# Fitting a Minibinder to Ribosomal Protein uS2

The starting design is an 80-residue minibinder with three helices, the first two of which lie against a mostly helical face of the target. That target is bacterial uS2, a protein of the small ribosomal subunit. Every structure and outcome here is a model's prediction, not an experimental finding.

Target sequence: MSIAPQIQDLLEAGVHFGHQTSRWNPKMRKFIFAERNGIYIIDLKKTSRQIELAQALARDVISRGDRVLFVCTKRQLRGIIQSEAERSNSFHVTERWLGGMLTNFSTIKKQIRRLRDLERGQEEGAFDFYTKKERLMLDREREKLEKYLVGVKDMARIPGALFVVDARKERIAVNEANKLGIPVIAIADTNADPDLLTVPIAGNDDAIRSVGLIAGAISDAIIEARAAMPAEDRRRADEVEATVYSSETGESAPADDDRKGGQKRRPRRKRRPRPEVIANLRGSGEGEGGEGE

Starting binder: MKKKFFSKSARSKMLQIILMFNSKIFQFKNTKNPELYDKLEDLFDEMFDILVKNMKDPEDGKKFEELVEKMLKVIEELEQ

Modelled complex:
Amino acid sequence: MSIAPQIQDLLEAGVHFGHQTSRWNPKMRKFIFAERNGIYIIDLKKTSRQIELAQALARDVISRGDRVLFVCTKRQLRGIIQSEAERSNSFHVTERWLGGMLTNFSTIKKQIRRLRDLERGQEEGAFDFYTKKERLMLDREREKLEKYLVGVKDMARIPGALFVVDARKERIAVNEANKLGIPVIAIADTNADPDLLTVPIAGNDDAIRSVGLIAGAISDAIIEARAAMPAEDRRRADEVEATVYSSETGESAPADDDRKGGQKRRPRRKRRPRPEVIANLRGSGEGEGGEGE
Amino acid sequence: MKKKFFSKSARSKMLQIILMFNSKIFQFKNTKNPELYDKLEDLFDEMFDILVKNMKDPEDGKKFEELVEKMLKVIEELEQ
Repeated sequence: MSIAPQIQDLLEAGVHFGHQTSRWNPKMRKFIFAERNGIYIIDLKKTSRQIELAQALARDVISRGDRVLFVCTKRQLRGIIQSEAERSNSFHVTERWLGGMLTNFSTIKKQIRRLRDLERGQEEGAFDFYTKKERLMLDREREKLEKYLVGVKDMARIPGALFVVDARKERIAVNEANKLGIPVIAIADTNADPDLLTVPIAGNDDAIRSVGLIAGAISDAIIEARAAMPAEDRRRADEVEATVYSSETGESAPADDDRKGGQKRRPRRKRRPRPEVIANLRGSGEGEGGEGE
Repeated sequence: MKKKFFSKSARSKMLQIILMFNSKIFQFKNTKNPELYDKLEDLFDEMFDILVKNMKDPEDGKKFEELVEKMLKVIEELEQ
């Protein structure tokens, strides 16, 4: 069973250092232990309990077969968050949150599909017939898509929960999750609004050690829940799935997207790799960007 | 599901109740009755301890239900 960090570990990581007293959000009062040298000191007993609650939520998400999305675009913290998300086989967004990543997920899925098409075409040599300029433009598009979408390439449906570092910086992601009823776990420094969060974890959201310790605790719970799920869920799934085994071989289409736009799952990769790919790159598809939704 | 799976289903249900109270507590942090707010937080901590300590005692379920009722009474007082 994964263990929330001990109070001593939280202290050593500097989790308890909040913002200057003039910049606090009064809603965070319940998480503040004291003030020292003009800085609020976070009550680590409450931090530890919120970490345990977040771990319980993450385990519940995993037990349902869902995954967690880690969100952190702070430059100093991207690496540790990406590492913990990868370690726990979770999704991540660490470069930039694209507006509509959750609320307009159908568009994001199209961008992910485009990324995969570009990767496949490059690996299979489908672009070898193009000029150097055309190949360069395709590679720049691939790099741009990879930069923003690497952490969500395997995300077939919206996540069961978010883990967010710095809810104020990531307010767009938090707002989208709340609109969809997706639980939000977030490190909440003393200037955060905990009312926007499902599980506010009071703590320092700027220090690598603090963020790494908290994110690591969430990842540990995810890993443990996933490892435990096959044995226990298999026994339960065998009993329940023995009554619904037909759904796997299914009269209904195996790809649920078939009901929207994929009914005629068209093999498109071989027929038209060059003309459509080039048209999208050369500005025939000039509508990319500008119009926010 | 089946009765022998209720411990996991019961934990998920307790988690949902705790998450609801966790969100609700912040509505009262600026109350003019801080003693009542402290009582609310103490009760929440007790409910939380039951869930997170991996309860194995059937009496923990009954205690959890008693704590929920106490929480609702304190919330009702705070809303006045």

Along binder helix 1, S12 hydrogen-bonds to target D60, and L15 rests on target A56, L57 and D60. Binder L19 and N22 both meet target L53 and T198, with N22 also hydrogen-bonding to target Q50. Binder F26 sits among target K30, F31, P194 and P200, and the following loop lays K29 against target K27. On helix 2, binder E41 forms salt bridges with target K30 and K46, binder D45 pairs with target R49, and binder F48 covers target R49, E52 and L53.

Each round makes one or more swaps in the baseline, the best design so far.

## The helices and their adjoining loops

What happens when helix 1 takes L15V/F26W? The pair is predicted to be very harmful, and the baseline stays. Both original residues have several packing partners, whereas the variant cannot be placed reliably on the target. Valine may reach too little or tryptophan may crowd its site, but their effects cannot be separated.

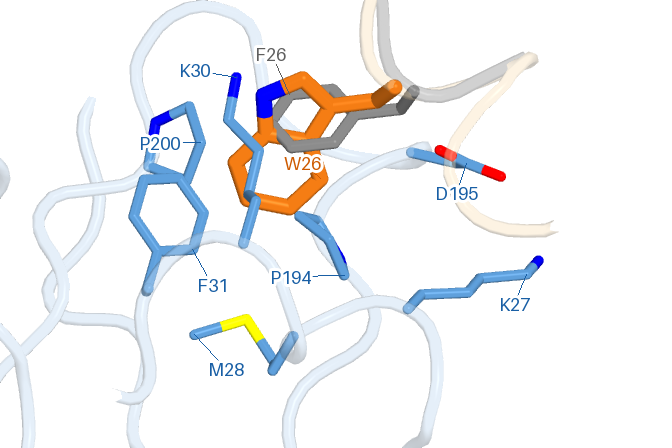
F26W is overlaid on the earlier pose near target K30, F31, P194 and P200, with the old side chain gray, the new one orange and target residues blue. In every panel, a dashed line is a polar contact in that particular model; the discussion ignores those that don't recur across predictions.

How does E41S fare on helix 2? It gives a poorer predicted binder and is dropped. No dependable pose emerges, but a short, neutral serine cannot replace glutamate's salt bridges to target K30 and K46, which is a plausible cause.

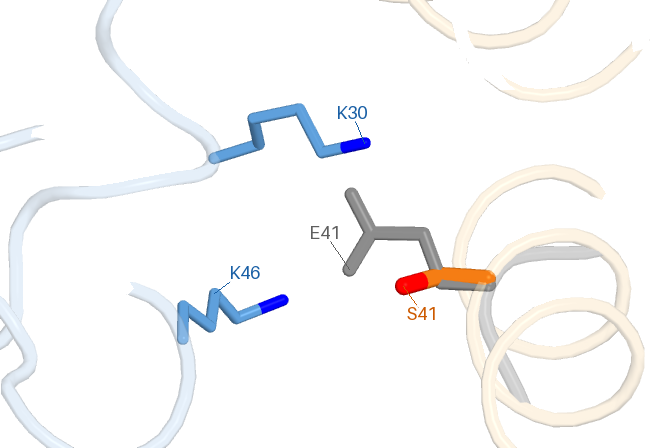
E41S is overlaid on the earlier pose beside target K30 and K46.

What does F26M do? This swap is predicted to be neutral, so the baseline stands. The binder shifts, and methionine keeps the ring's contacts with target K30, F31 and P200 while losing P194. An aromatic ring seems optional here.

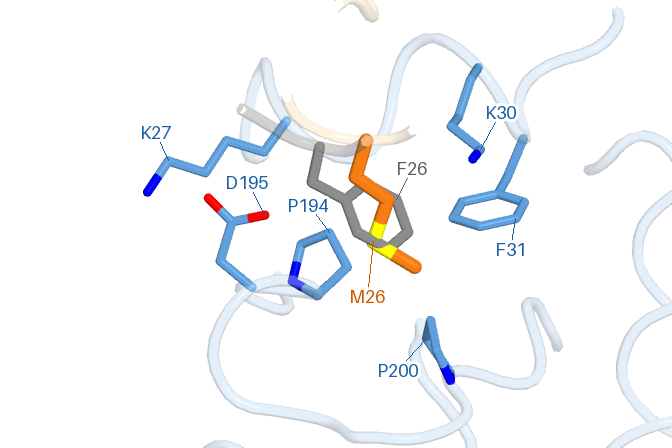
F26M is shown among target K30, F31, P194 and P200.

And N54H, in the loop after helix 2? The variant is about level by the score and is not kept. Asparagine only grazes target M1, and histidine finds no lasting partner in the shifted pose, so little appears to be at stake.

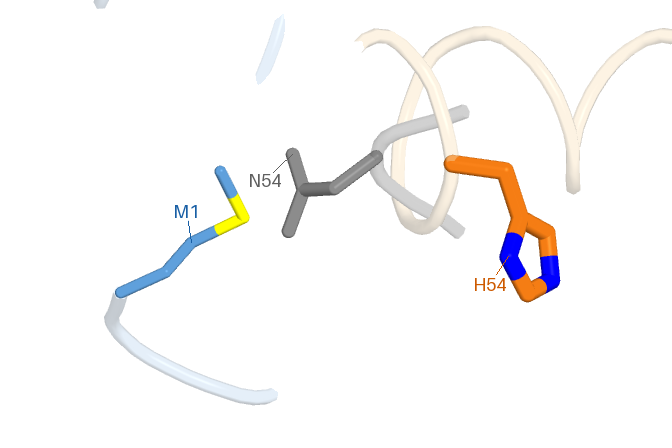
N54H is shown with target M1.

What comes of S12H/K29G? The result is a far better predicted binder and becomes the baseline. Histidine preserves the hydrogen bond to target D60 and adds packing against D60 and R64. Glycine gives up lysine's contact with target K27 and merely brushes target R29. The pose moves, and binder N22 loses its bond to target Q50. The ring's extra surface may help, as may a more flexible loop, but neither swap is tested alone.

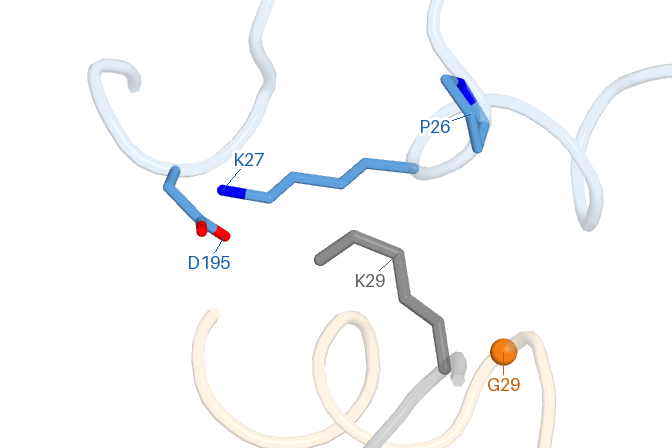
K29G is shown near target P26, K27 and D195.

Where does H12A/L19M/G29N/Y37M lead? This set is predicted to be strongly deleterious and is discarded. With no trustworthy pose, only the old contacts offer clues. Alanine cannot make histidine's hydrogen bond to target D60, and methionine lacks the hydroxyl of binder Y37, which was bonded to target K30. Replacing the leucine on target L53 and T198, or the loop glycine, could also contribute.

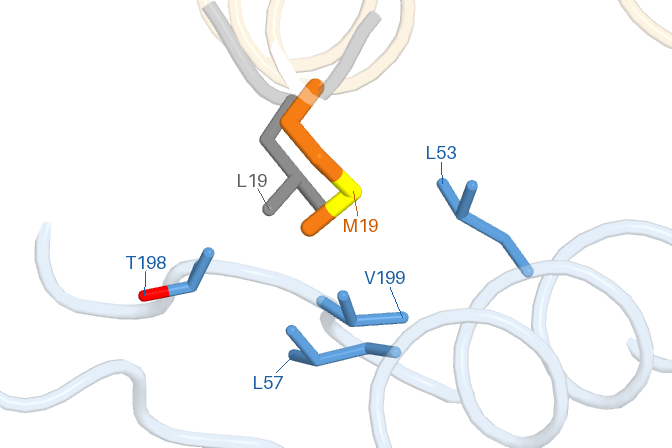
L19M is shown with target L53, L57, T198 and V199.

## The end of helix 1 and the start of helix 2

How does the design respond to F26V? The swap is predicted to be beneficial and is carried forward. Valine retains only target P194 from phenylalanine's partners, but the binder repositions and its N30 gains a hydrogen bond to the backbone of target P26. A compact side chain may let the loop settle in a way that the longer methionine did not, although methionine was tried on an earlier baseline.

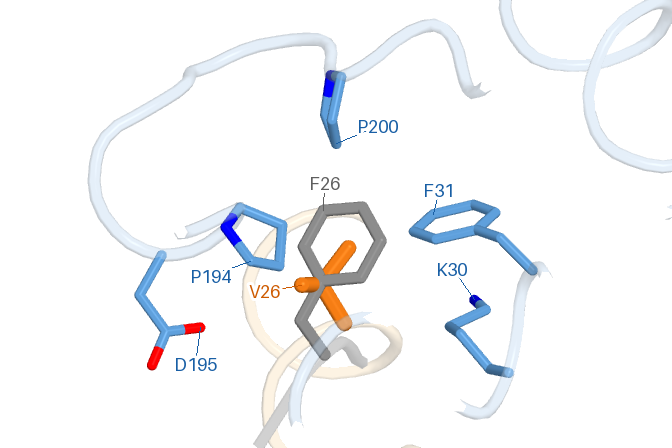
F26V is shown near target K30, F31, P194 and P200, with the old binder overlaid on the new pose.

What follows from N22F/N30D/P34Y/V52L? The variant is superior by the score and takes over as baseline. Binder F22 still lies on target L53, trading a hydrogen bond with the T198 backbone for packing on target P200. Binder D30 loses the bond to target P26 and the contact with R29, resting instead against P26 and K27. Where proline and valine had no stable partners, binder Y34 now leans on target K30, and binder L52 skims target R49, E52 and R59.

As the pose adjusts, target K30 gains a hydrogen bond from the backbone of binder T31, while losing its bond to binder Y37 and its salt bridge to binder E41. Rings plausibly suit both the nonpolar leucine and proline patch and lysine's hydrocarbon stem, but the credit belongs to the whole set.

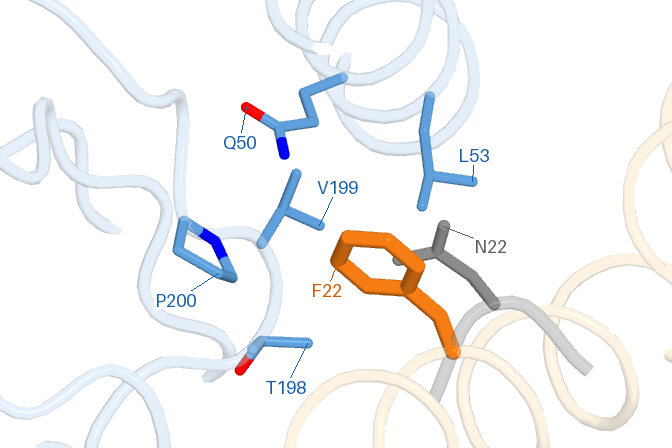
N22F is shown among target Q50, L53, T198 and P200.

What is the effect of Y37W? It is predicted to be harmless but brings no gain, so tyrosine stays. Despite a shift in pose, tryptophan lies against target K30 as tyrosine does, suggesting that either ring serves.

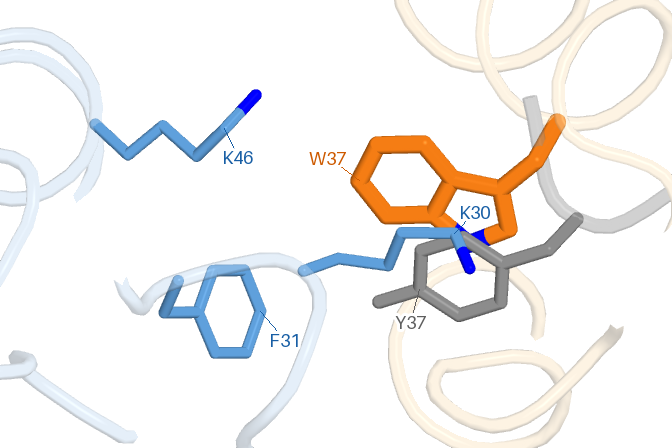
Y37W is shown beside target K30, F31 and K46.

What about Y37N at the same position? This one is predicted to be harmful and is set aside. Asparagine hardly reaches target K30, which also loses its contacts with binder T31 and Y34 as the pose changes. That lysine gains packing and a backbone hydrogen bond from binder I25 and a salt bridge with binder E41, apparently without making up the loss. A ring at position 37 may hold the preferred arrangement together.

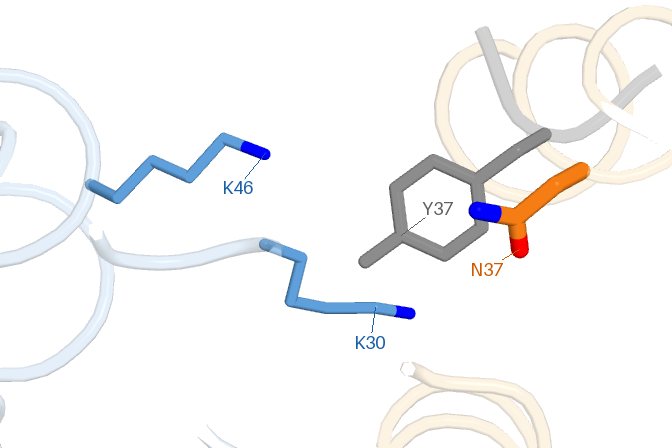
Y37N is shown beside target K30 and K46.

How does S23Q play out on helix 1? The prediction is neutral, leaving the baseline as it is. Serine has no persistent target contact, and glutamine's light touch on target T198 seems too slight to matter.

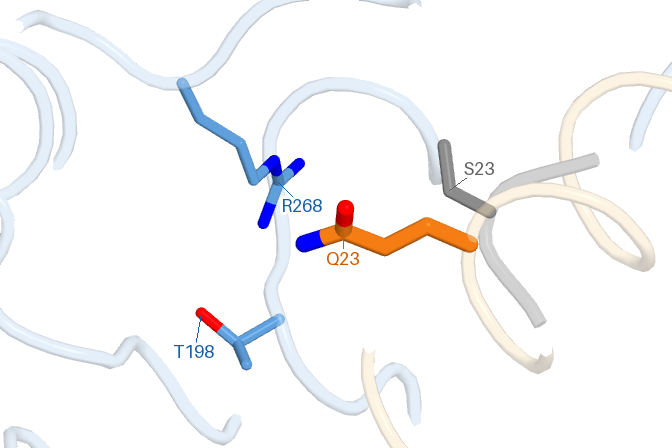
S23Q is shown with target T198 and R268.

## The N-terminal loop and the helical bundle

What does F6N change in the binder's opening loop? The variant is neither superior nor inferior by the score and is not adopted. Neither side chain holds on to the target. The shifted pose adds a salt bridge between binder K8 and target D233, showing that a new contact need not improve a prediction.

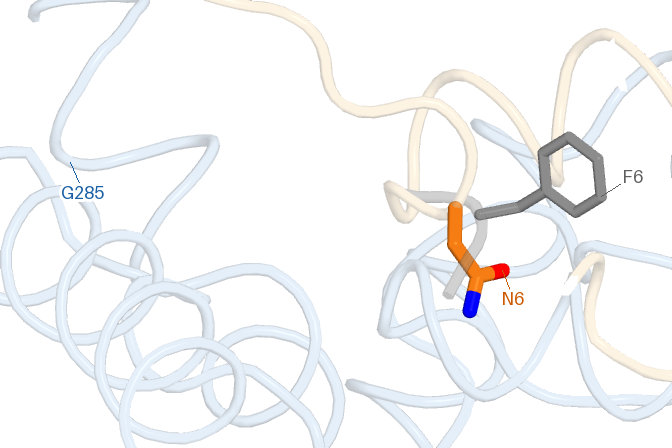
F6N is shown with target G285.

How do the swaps H12K/I18E/G29Y/T31E act together? They yield a far poorer predicted binder with no reliable placement, and none is kept. In the baseline, binder H12 engages target D60 and R64, binder I18 grazes target L53, and binder G29 skirts the target beside the backbone bond from binder T31 to target K30. Losing the histidine, putting a charge near leucine or crowding the loop might each be responsible.

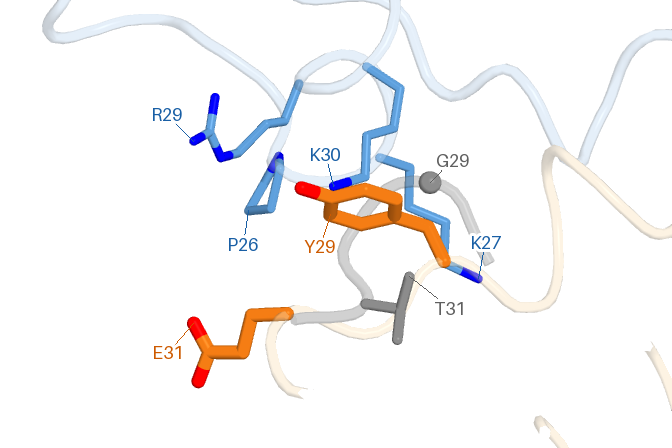
G29Y and T31E are overlaid on the earlier pose near target P26, K27, R29 and K30.

What results from F6R/K13R/D45E/E79D? The combination is inferior by the score, so the baseline holds. Binder positions 6, 13 and 79 lack stable target contacts before and after. Binder E45 keeps the salt bridge to target R49 but loses the backbone hydrogen bond, and the altered pose separates binder T31 and Y34 from target K30. The longer acid may displace the helix, though the other swaps cannot be excluded.

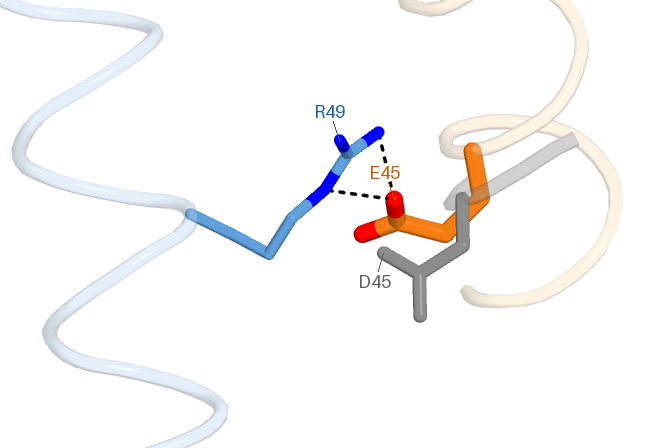
D45E is shown with target R49.

What happens with E65D on helix 3? It is predicted to be neutral and is left out. Glutamate's faint contact with target I278 and A279 disappears, while a shift brings binder V26 onto target P200. The position appears peripheral.

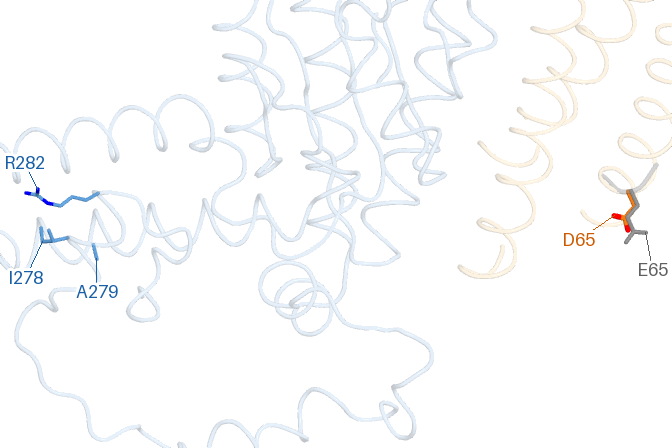
E65D is shown near target I278, A279 and R282.

How does H12Y/L15Y/Y37H/K62Q turn out? It is predicted to be highly deleterious and is rejected, with no credible pose to inspect. Tyrosines may be too bulky where binder H12 and L15 fit against the target helix around D60. Histidine may also cover target K30 less well than binder Y37, while binder K62 had no regular contact to lose.

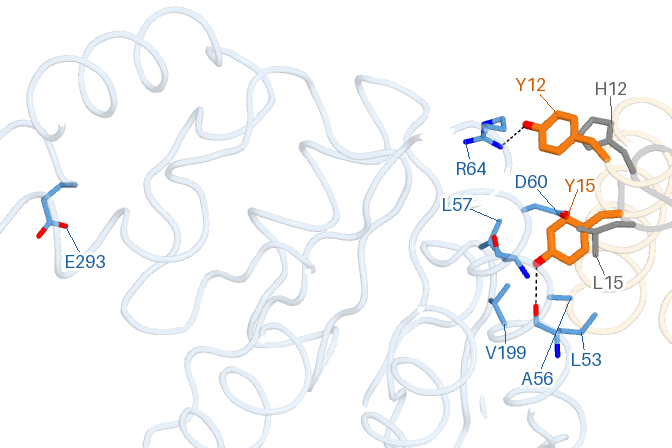
L15Y and H12Y are shown with target A56, L57, D60 and R64.

## The whole interface

The best design carries S12H/N22F/F26V/K29G/N30D/P34Y/V52L. It is a far better predicted binder than the start, and its interface is modelled with confidence.

Final binder: MKKKFFSKSARHKMLQIILMFFSKIVQFGDTKNYELYDKLEDLFDEMFDILLKNMKDPEDGKKFEELVEKMLKVIEELEQ

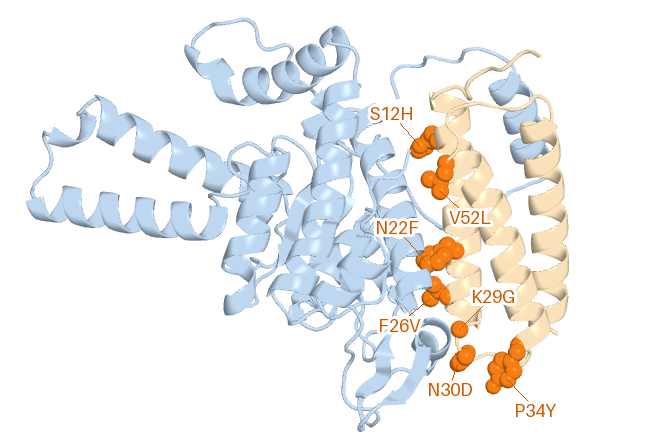
The final complex shows the target in pale blue and the binder in pale orange, with side chains that differ from the start as orange spheres.

Along binder helix 1, the predictions favor histidine at 12 against target D60 and R64, followed by a nonpolar stripe. Leucines at binder 15 and 19 cover target A56, L57, L53 and T198, phenylalanine at 22 spans target L53 and P200, and a compact valine at 26 meets target P194. Of the retained swaps, only that valine is tested alone.

In the adjoining binder loop, they favor G29 and D30, with the T31 backbone bonded to target K30 and aromatic rings at binder 34 and 37 against that same lysine. Helix 2 supplies acids, E41 for target K46 and D45 and D49 for target R49, beside the packing of binder F48. Further nonpolar contacts, untested by swaps, join binder M14 and F64 to target L281 and binder M20 to target P273.

The predictions disfavor a small polar residue at binder 37 or 41. They also disfavor combinations that replace H12, resize L15 or lengthen D45, although the individual causes remain uncertain. Single swaps at the fringe, at binder 6, 23, 54 and 65, offer little predicted gain.